An arginine on an exposed strand stands out at this site, with more arginines, two leucines and several small polar residues around it. The target is a Lentzea protein of the polyketide cyclase / dehydrase and lipid transport family, and our binder is a helical miniprotein of 80 residues.

Here is the target: MTRSRSMPADAEAVFDVVSDLDNMTTWLPDAVEVELSGPNLIRLWFPGRHTDVDVERRVTVDWDRLRITWGSETTTSCSGTLQVLRLTPGRSAVSVRLTGPRGASVSSVEAWVEAALDALQTVVDAESRTKQAVHQPAR

And here is the starting binder: PTPKEREDARRRKENLANSEKLMGRAFALKGAGKGDYAKLTSLITQIADLVFDDEAEPSETKRKLDETKAAFEAVEAAAN

Predicted structure:
């Protein structure tokens, strides 16, 4: 499963947001909990759901490649990749690819990923507008 | 690094840049339909994954990129 969105910000600015694991709940859709269990370990779960998504995951953040990967093992539940691509100055794309054991409830996961990308787009758009306002001459 | 490793790194950078250009074109153009657009961006994402796969030969990644570009151009032509 793959989903992509363009973002109104430089790739590095977008990656800054997604790589800030401590602040993920500030922009992720409702009903998700994120907890850092170690330097590169996160736990992500949806309160009220009893699924494999409530699993501690090892996360690799690669700034040189603008790429985040997660997954506890090769055959466990959700694993995936977030890749940021440089388009033009002030525009980038985020692609999320999920690989799971058998994308059972795939439509609900897809809907959540779509909402997460929409939320990210909103955050980076708001930050882009802040940059625009600062760039204007003050009175 | 060996001469082959330097050349492969150069080719991977080139393949990445070209996939980024194609992704930008995909978002700038609305495409013929939602299914065609989603398939194209999915293919471009797979190419970016291959760029960072040490087991993938850059020449094969280039071939997939060229095929994806041809598919994109066919969608552009059909949209007119």
């Amino acid at each position: 499963m793959t989903r992509s969105r363009s973002m109104p910000a430089d790739a590095e600015a977008v990656f800054d947001v997604v790589s800030d694991l401590d602040n993920m709940t500030t922009w992720l859709p409702d009903a998700v909990e994120v907890e850092l269990s170690g330097p590169n370990l996160i736990r992500l779960w949806f309160p009220g759901r009893h699924t494999d998504v409530d699993v501690e995951r090892r996360v690799t953040v690669d700034w040189d490649r603008l790429r985040i990967t997660w997954g506890s093992e090769t055959t466990t539940s959700c694993s995936g990749t977030l890749q940021v691509l440089r388009l033009t100055p002030g525009r980038s794309a985020v692609s999320v690819r999920l690989t799971g054991p058998r994308g059972a409830s795939v439509s609900s996961v897809e809907a959540w990923v779509e909402a997460a990308l929409d939320a990210l787009q909103t955050v980076v758009d708001a930050e882009s507008r802040t940059k625009q306002a600062v760039h204007q001459p003050a009175r | 690094p060996t001469p082959k490793e330097r050349e492969d790194a150069r080719r991977r950078k080139e393949n990445l840049a070209n996939s980024e250009k194609l992704m930008g074109r995909a978002f700038a153009l609305k495409g013929a339909g939602k299914g065609d657009y989603a398939k194209l961006t999915s293919l471009i994402t797979q190419i970016a994954d291959l760029v960072f796969d040490d087991e993938a030969e850059p020449s094969e990644t280039k071939r997939k990129l060229d095929e994806t570009k041809a598919a994109f151009e066919a969608v552009e032509a059909a949209a007119n």

Every structure and outcome here is a computed prediction, plausible but untested by experiment.

At the start, the binder's first helix lays E20, M23 and F27 across the target's strands. Its second helix contributes S42, T45, F52 and D49, which pairs with target R67, our opening arginine, and R97. Each candidate is built on the best design so far, the incumbent, and compared with it.

We begin with F27D+F52W. Binder F27 rests on target S4, R5, S6 and A93, and F52 on target R65, R67 and Q83. With this pair present, the predicted hold loosens greatly. No reliable pose emerges; losing one ring or enlarging the other could be responsible.

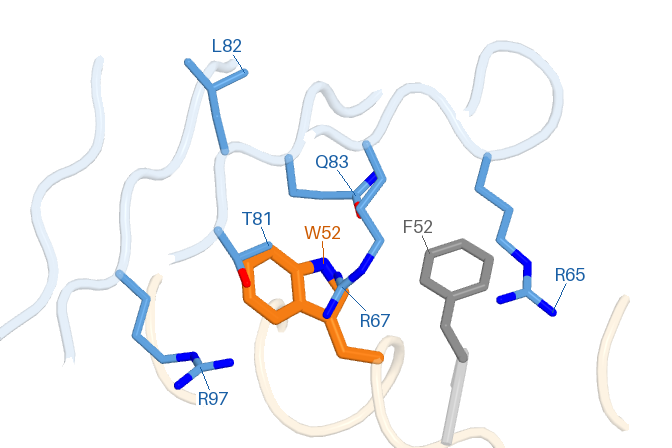
F52W overlaid on the earlier pose near target R65, R67 and Q83, with the old side chain gray, the new one orange and target residues blue. The close-ups each come from a single predicted structure, whose polar contacts are dashed; the description keeps to bonds found in a majority of the models.

In E20Q+T45S, binder E20 lies against target L85 and hydrogen-bonds to the R86 backbone, while T45 touches target T2 and bonds to S95. The prediction places this candidate below the incumbent. Glutamine keeps the glutamate's contacts, and serine bonds to target S4 and S95 but gives up threonine's packing, which may be the cost.

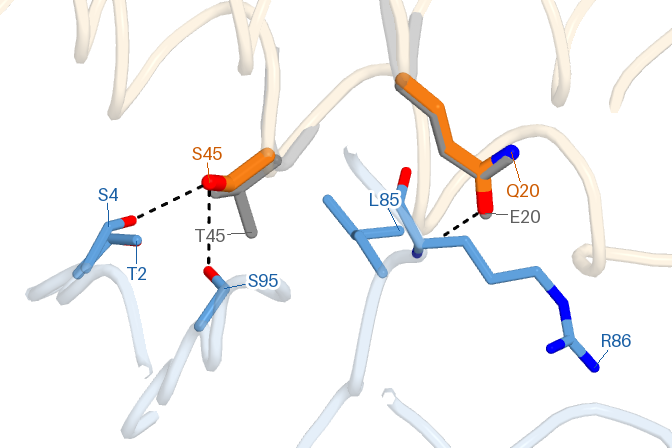
E20Q+T45S with target T2, S4, L85, R86 and S95.

E20R+M23R changes that same glutamate and binder M23, which sits on target L85 and L87. The expected effect on engagement is a large reduction. The binder cannot be placed with confidence, perhaps because a charged group at 23 suits two leucines poorly.

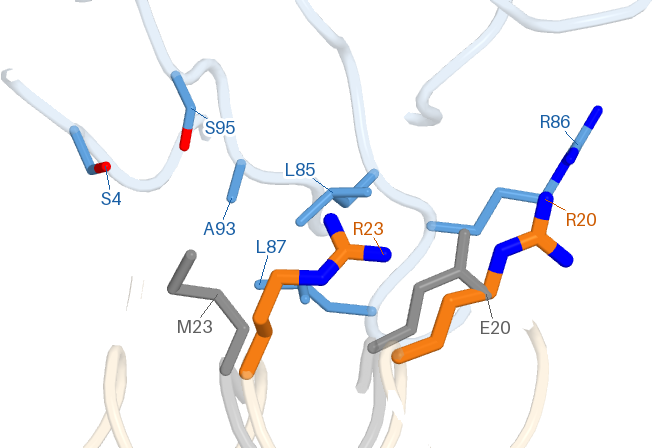
E20R+M23R overlaid on the earlier pose near target L85, R86 and L87.

E20Y+F52W puts large aromatics where the binder meets target L85 and R86, and R65, R67 and Q83. Computed binding is far weaker. There is no dependable structure to inspect, though both candidates with tryptophan at 52 fare badly, so its bulk is a suspect.

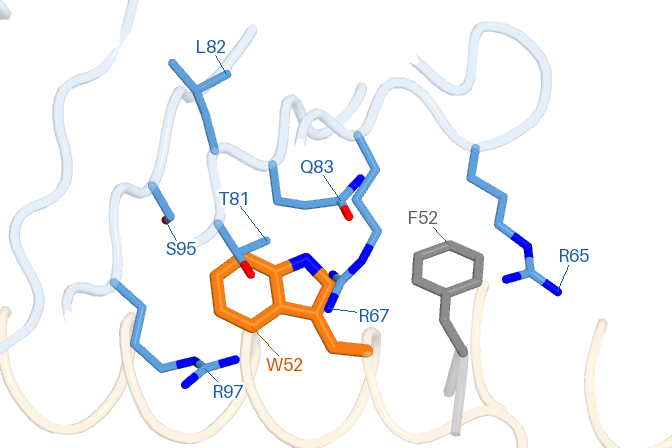
F52W overlaid on the earlier pose near target R65, R67, Q83 and R97.

E20K+F52Q alters the same two contacts, reversing the charge beside target R86 and removing the ring beside R67. Predicted binding improves, and this becomes the incumbent. The binder shifts: K20 only grazes target L85 to L87, and Q52 leans on target Q83. Binder D49 now bonds to target T2, and binder V51 meets target Q83 and bonds through its backbone to R67. Meanwhile binder S42 leaves target T2, and T45 leaves target S95. The new seating may explain the gain, but we cannot credit either substitution alone.

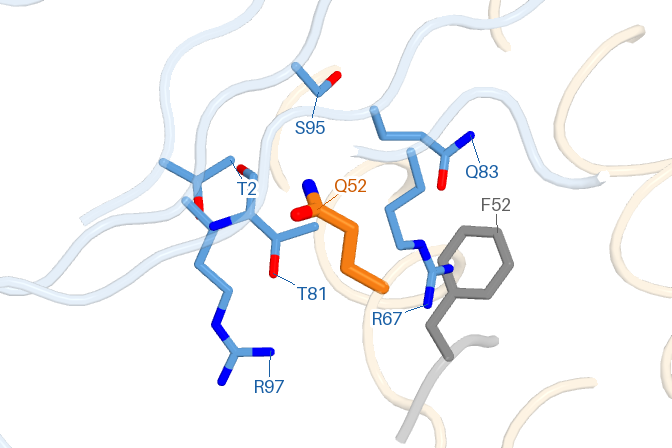
F52Q, with the old binder overlaid on the new pose, near target R67, Q83 and R97.

Now take L16H+D49E. Binder L16 brushes target L85, and D49 has that bond to target T2. Given these substitutions, the hold is expected to loosen sharply. No clear pose results; possibly the longer glutamate misplaces its carboxylate, though histidine may also contribute.

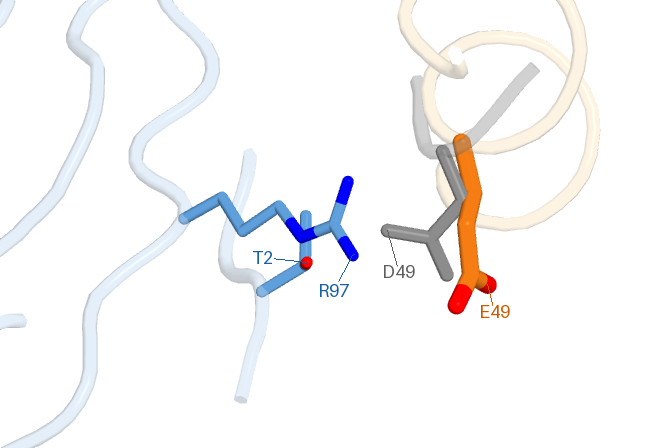
D49E overlaid on the earlier pose near target T2 and R97.

D49R+D54L replaces the binder's partner for target T2 and its loop residue D54, which forms salt bridges with target R65 and R67. Modelling puts it far below the incumbent. Its placement is uncertain, and removing two acids while adding an arginine probably sits badly with this positively charged surface.

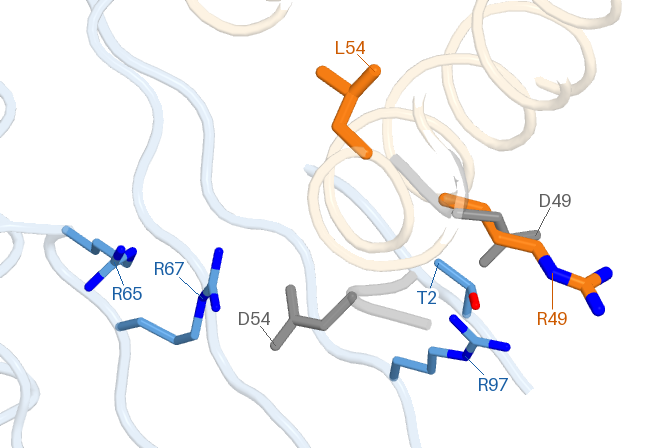
D49R+D54L with target T2, R65, R67 and R97.

In K20Y+Q52D, the binder's lysine skims target L85 to L87 and its glutamine touches target Q83. Predicted engagement is greatly reduced. Without a trustworthy pose, contacts cannot tell us why, but adding an acid near arginines is evidently no guarantee.

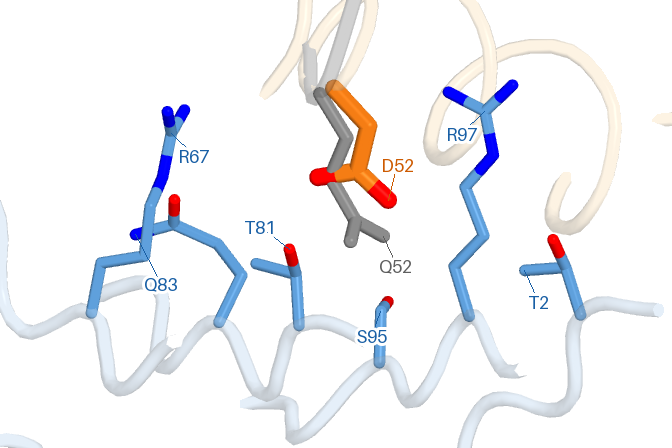
Q52D overlaid on the earlier pose near target R67, Q83 and R97.

I44Q+T45S changes binder I44, in faint contact with target S4, and T45, resting on target T2. Computed binding is about the same, so the incumbent stays. Glutamine still grazes target S4, and serine keeps its contact with target T2 while bonding to its backbone. Elsewhere, packing is gained at target R3 and S4 and lost at L85, and these changes may cancel.

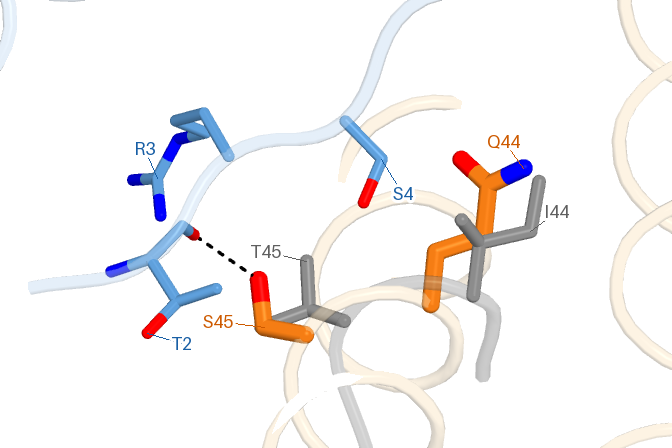
I44Q+T45S with target T2, R3 and S4.

Consider G24M+V51K. Binder G24 just reaches target L87, while V51 lies on target Q83 and L85 and bonds to R67. Modelled binding worsens severely. No settled pose appears; methionine may crowd a close approach, or lysine may put charge where valine supplied nonpolar packing.

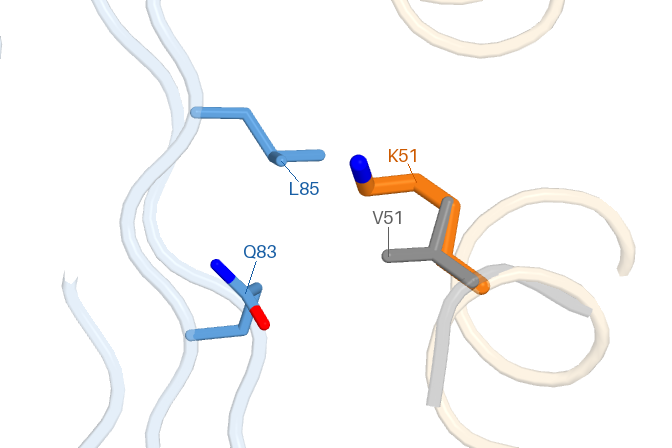
V51K overlaid on the earlier pose near target Q83 and L85.

F27Y+D54P alters the binder's ring over target S4 to S6 and A93, and its acid beside target R65 and R67. With both in place, the predicted grip is much looser. The pose is unresolved, but proline cannot make aspartate's salt bridges, which is one likely cost.

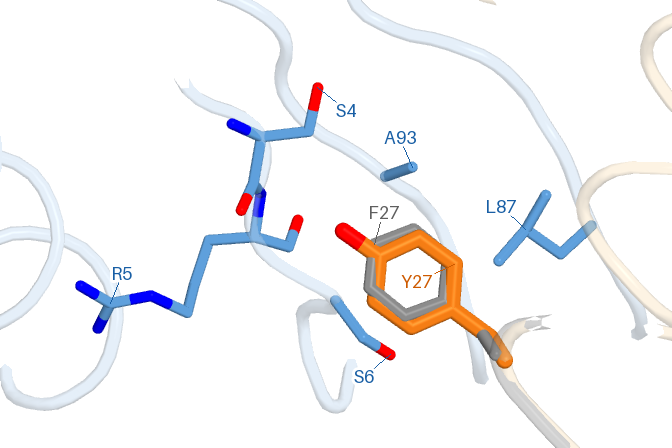
F27Y overlaid on the earlier pose near target S4, R5, S6 and A93.

L16K+F27Y changes the same ring along with the binder leucine at the edge of target L85. The calculation ranks it far beneath the incumbent. Again we have no credible pose, and cannot separate the added hydroxyl from the added positive charge.

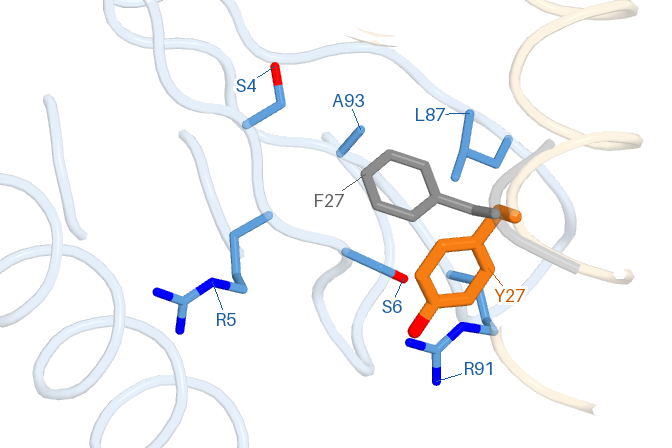
F27Y overlaid on the earlier pose near target S4, S6, L87 and R91.

L16G+Q52Y removes that lightly engaged leucine and replaces the binder glutamine on target Q83. The modelled effect is a steep fall in engagement. Yet tyrosine spreads over target T81, Q83, S95 and R97 with hydrogen bonds to the target backbone, and binder D49 gains a salt bridge to target R97. These contacts do not explain the loss; glycine may destabilize the first helix.

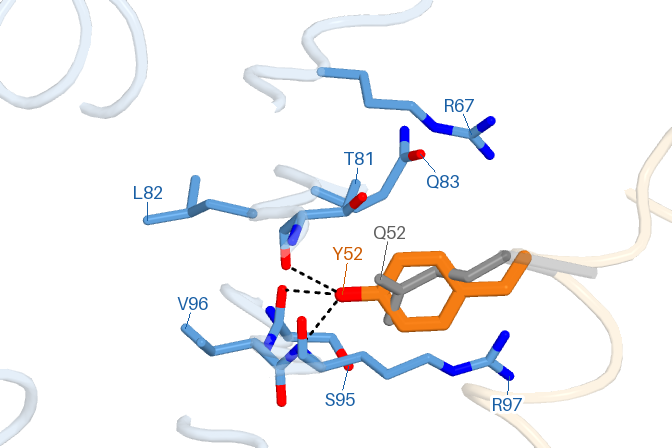
Q52Y with target T81, Q83, S95, V96 and R97.

In K30R+Q52F, binder K30 has no lasting target contact, and Q52 again starts on target Q83. Computed binding is tighter, and both substitutions carry forward. R30 makes no steady contact either, but the restored phenylalanine covers target T2, T81, Q83, S95, V96 and R97, largely a different patch from its original one. Binder D49 and D53 also gain salt bridges to target R97. Broader packing is a plausible reason, although the ring is not tested alone.

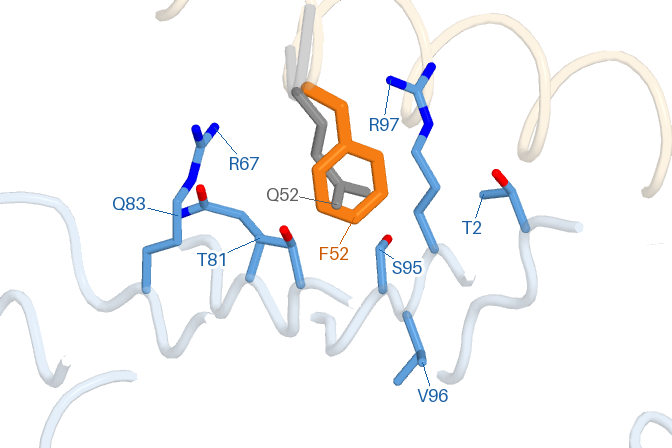
Q52F with target T2, T81, Q83, S95, V96 and R97.

L16R+I44G changes two binder residues that only brush the target, at L85 and S4 respectively. Predicted binding worsens greatly. No convincing pose remains, perhaps because these hydrophobic residues support the binder's own fold.

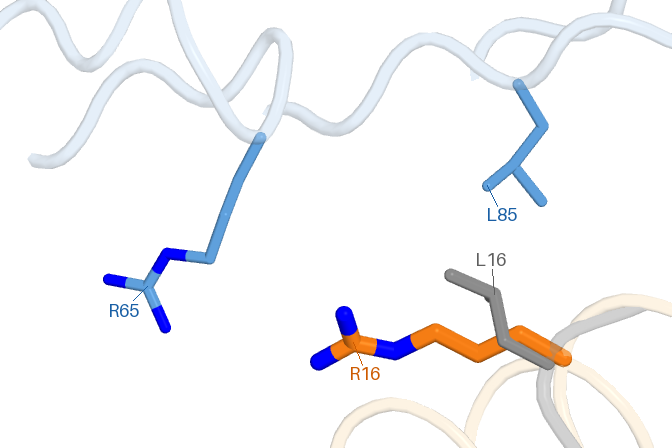
L16R overlaid on the earlier pose near target R65 and L85.

F27T+D49H replaces the binder's ring on target S4 to S6 and its aspartate linking target T2 and R97. With this pair, the hold is predicted to slacken drastically. The pose shifts, threonine scarcely reaches target S6 and L87, and binder F52 loses target T2. Histidine keeps the hydrogen bond but not the salt bridge. Lost packing and lost charge probably both matter.

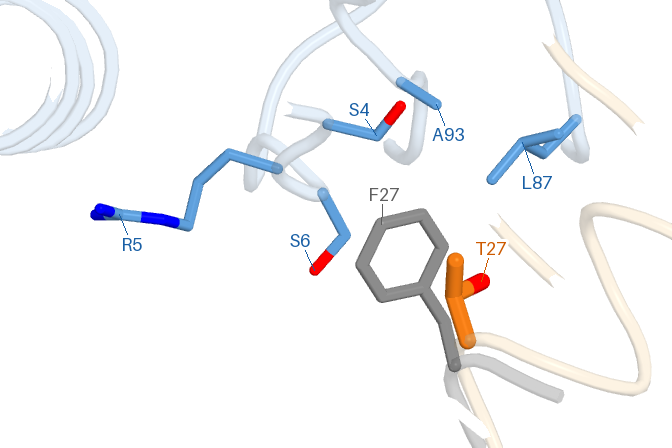
F27T with target S4, R5, S6 and L87.

R11M+A56M changes a first-helix residue and a loop residue of the binder, neither in steady contact with the target. The prediction places it above the incumbent, which it replaces. Neither methionine makes a lasting contact, and binder D49 and D53 lose their bridges to target R97, so contacts do not explain the gain. Shedding a positive charge might help against this arginine-rich face.

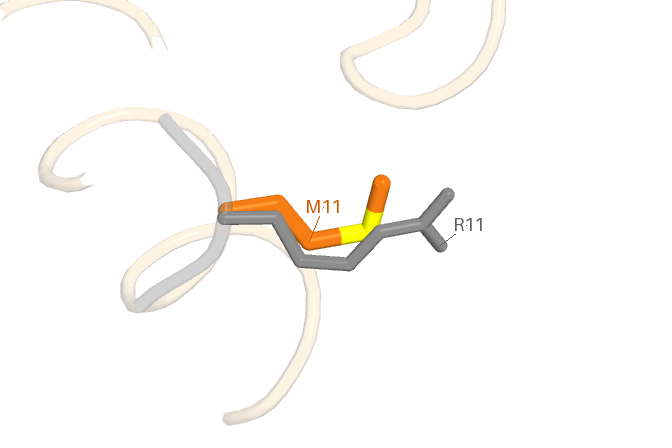
R11M, with no target residue close enough to draw.

F27Y+D49N revisits the binder's ring on target S4 to S6 and its aspartate on target T2. Expected engagement is reduced relative to the incumbent. Tyrosine hydrogen-bonds along that strand but no longer packs against target S4, while asparagine preserves the contacts with target T2. The new bonds may not repay the cost of stripping water from a hydroxyl, or the missing negative charge may matter.

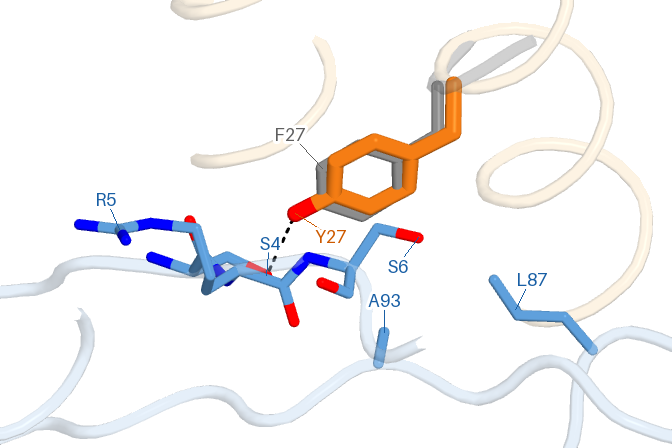
F27Y with target S4, R5, S6, L87 and A93.

The best of the series is therefore R11M+E20K+K30R+A56M, with position 52 back at phenylalanine, and its predicted binding is far better than the start's.

Its sequence is: PTPKEREDARMRKENLANSKKLMGRAFALRGAGKGDYAKLTSLITQIADLVFDDEMEPSETKRKLDETKAAFEAVEAAAN

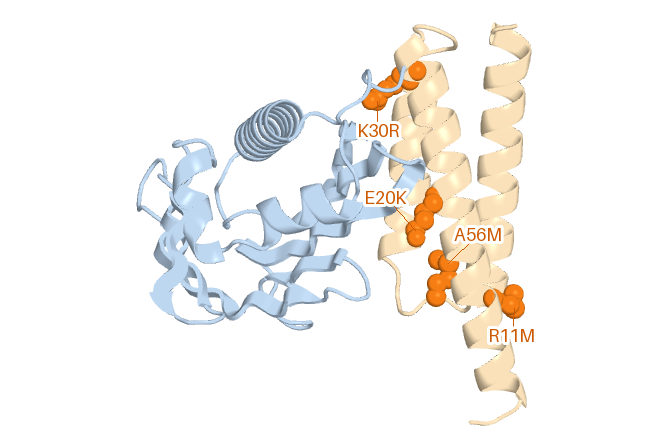
The final complex, with the target pale blue, the binder pale orange and side chains that differ from the start as orange spheres.

So what does this target want? The predictions favor nonpolar side chains laid across its strands: binder F27 on target S4 to S6, F52 on target T81, Q83 and S95 to R97, and M23 on target L85 and L87. Binder K20 adds packing on target L85, and V51 fits against target Q83 and L85 while its backbone bonds to R67. They also favor aspartate at binder 49, bonding to target T2, a small hydroxyl-bearing residue at binder 45 beside it, and aspartate at binder 54, pairing with target R65 and R67.

Because substitutions come in pairs, the warnings are tentative. The predictions lean against removing those acids, putting charge at binder 23 or 51, replacing F27, using tryptophan at 52, or introducing glycine into the helices. They also favor keeping binder L16: it hardly meets the target, yet every candidate that replaces it fares far worse.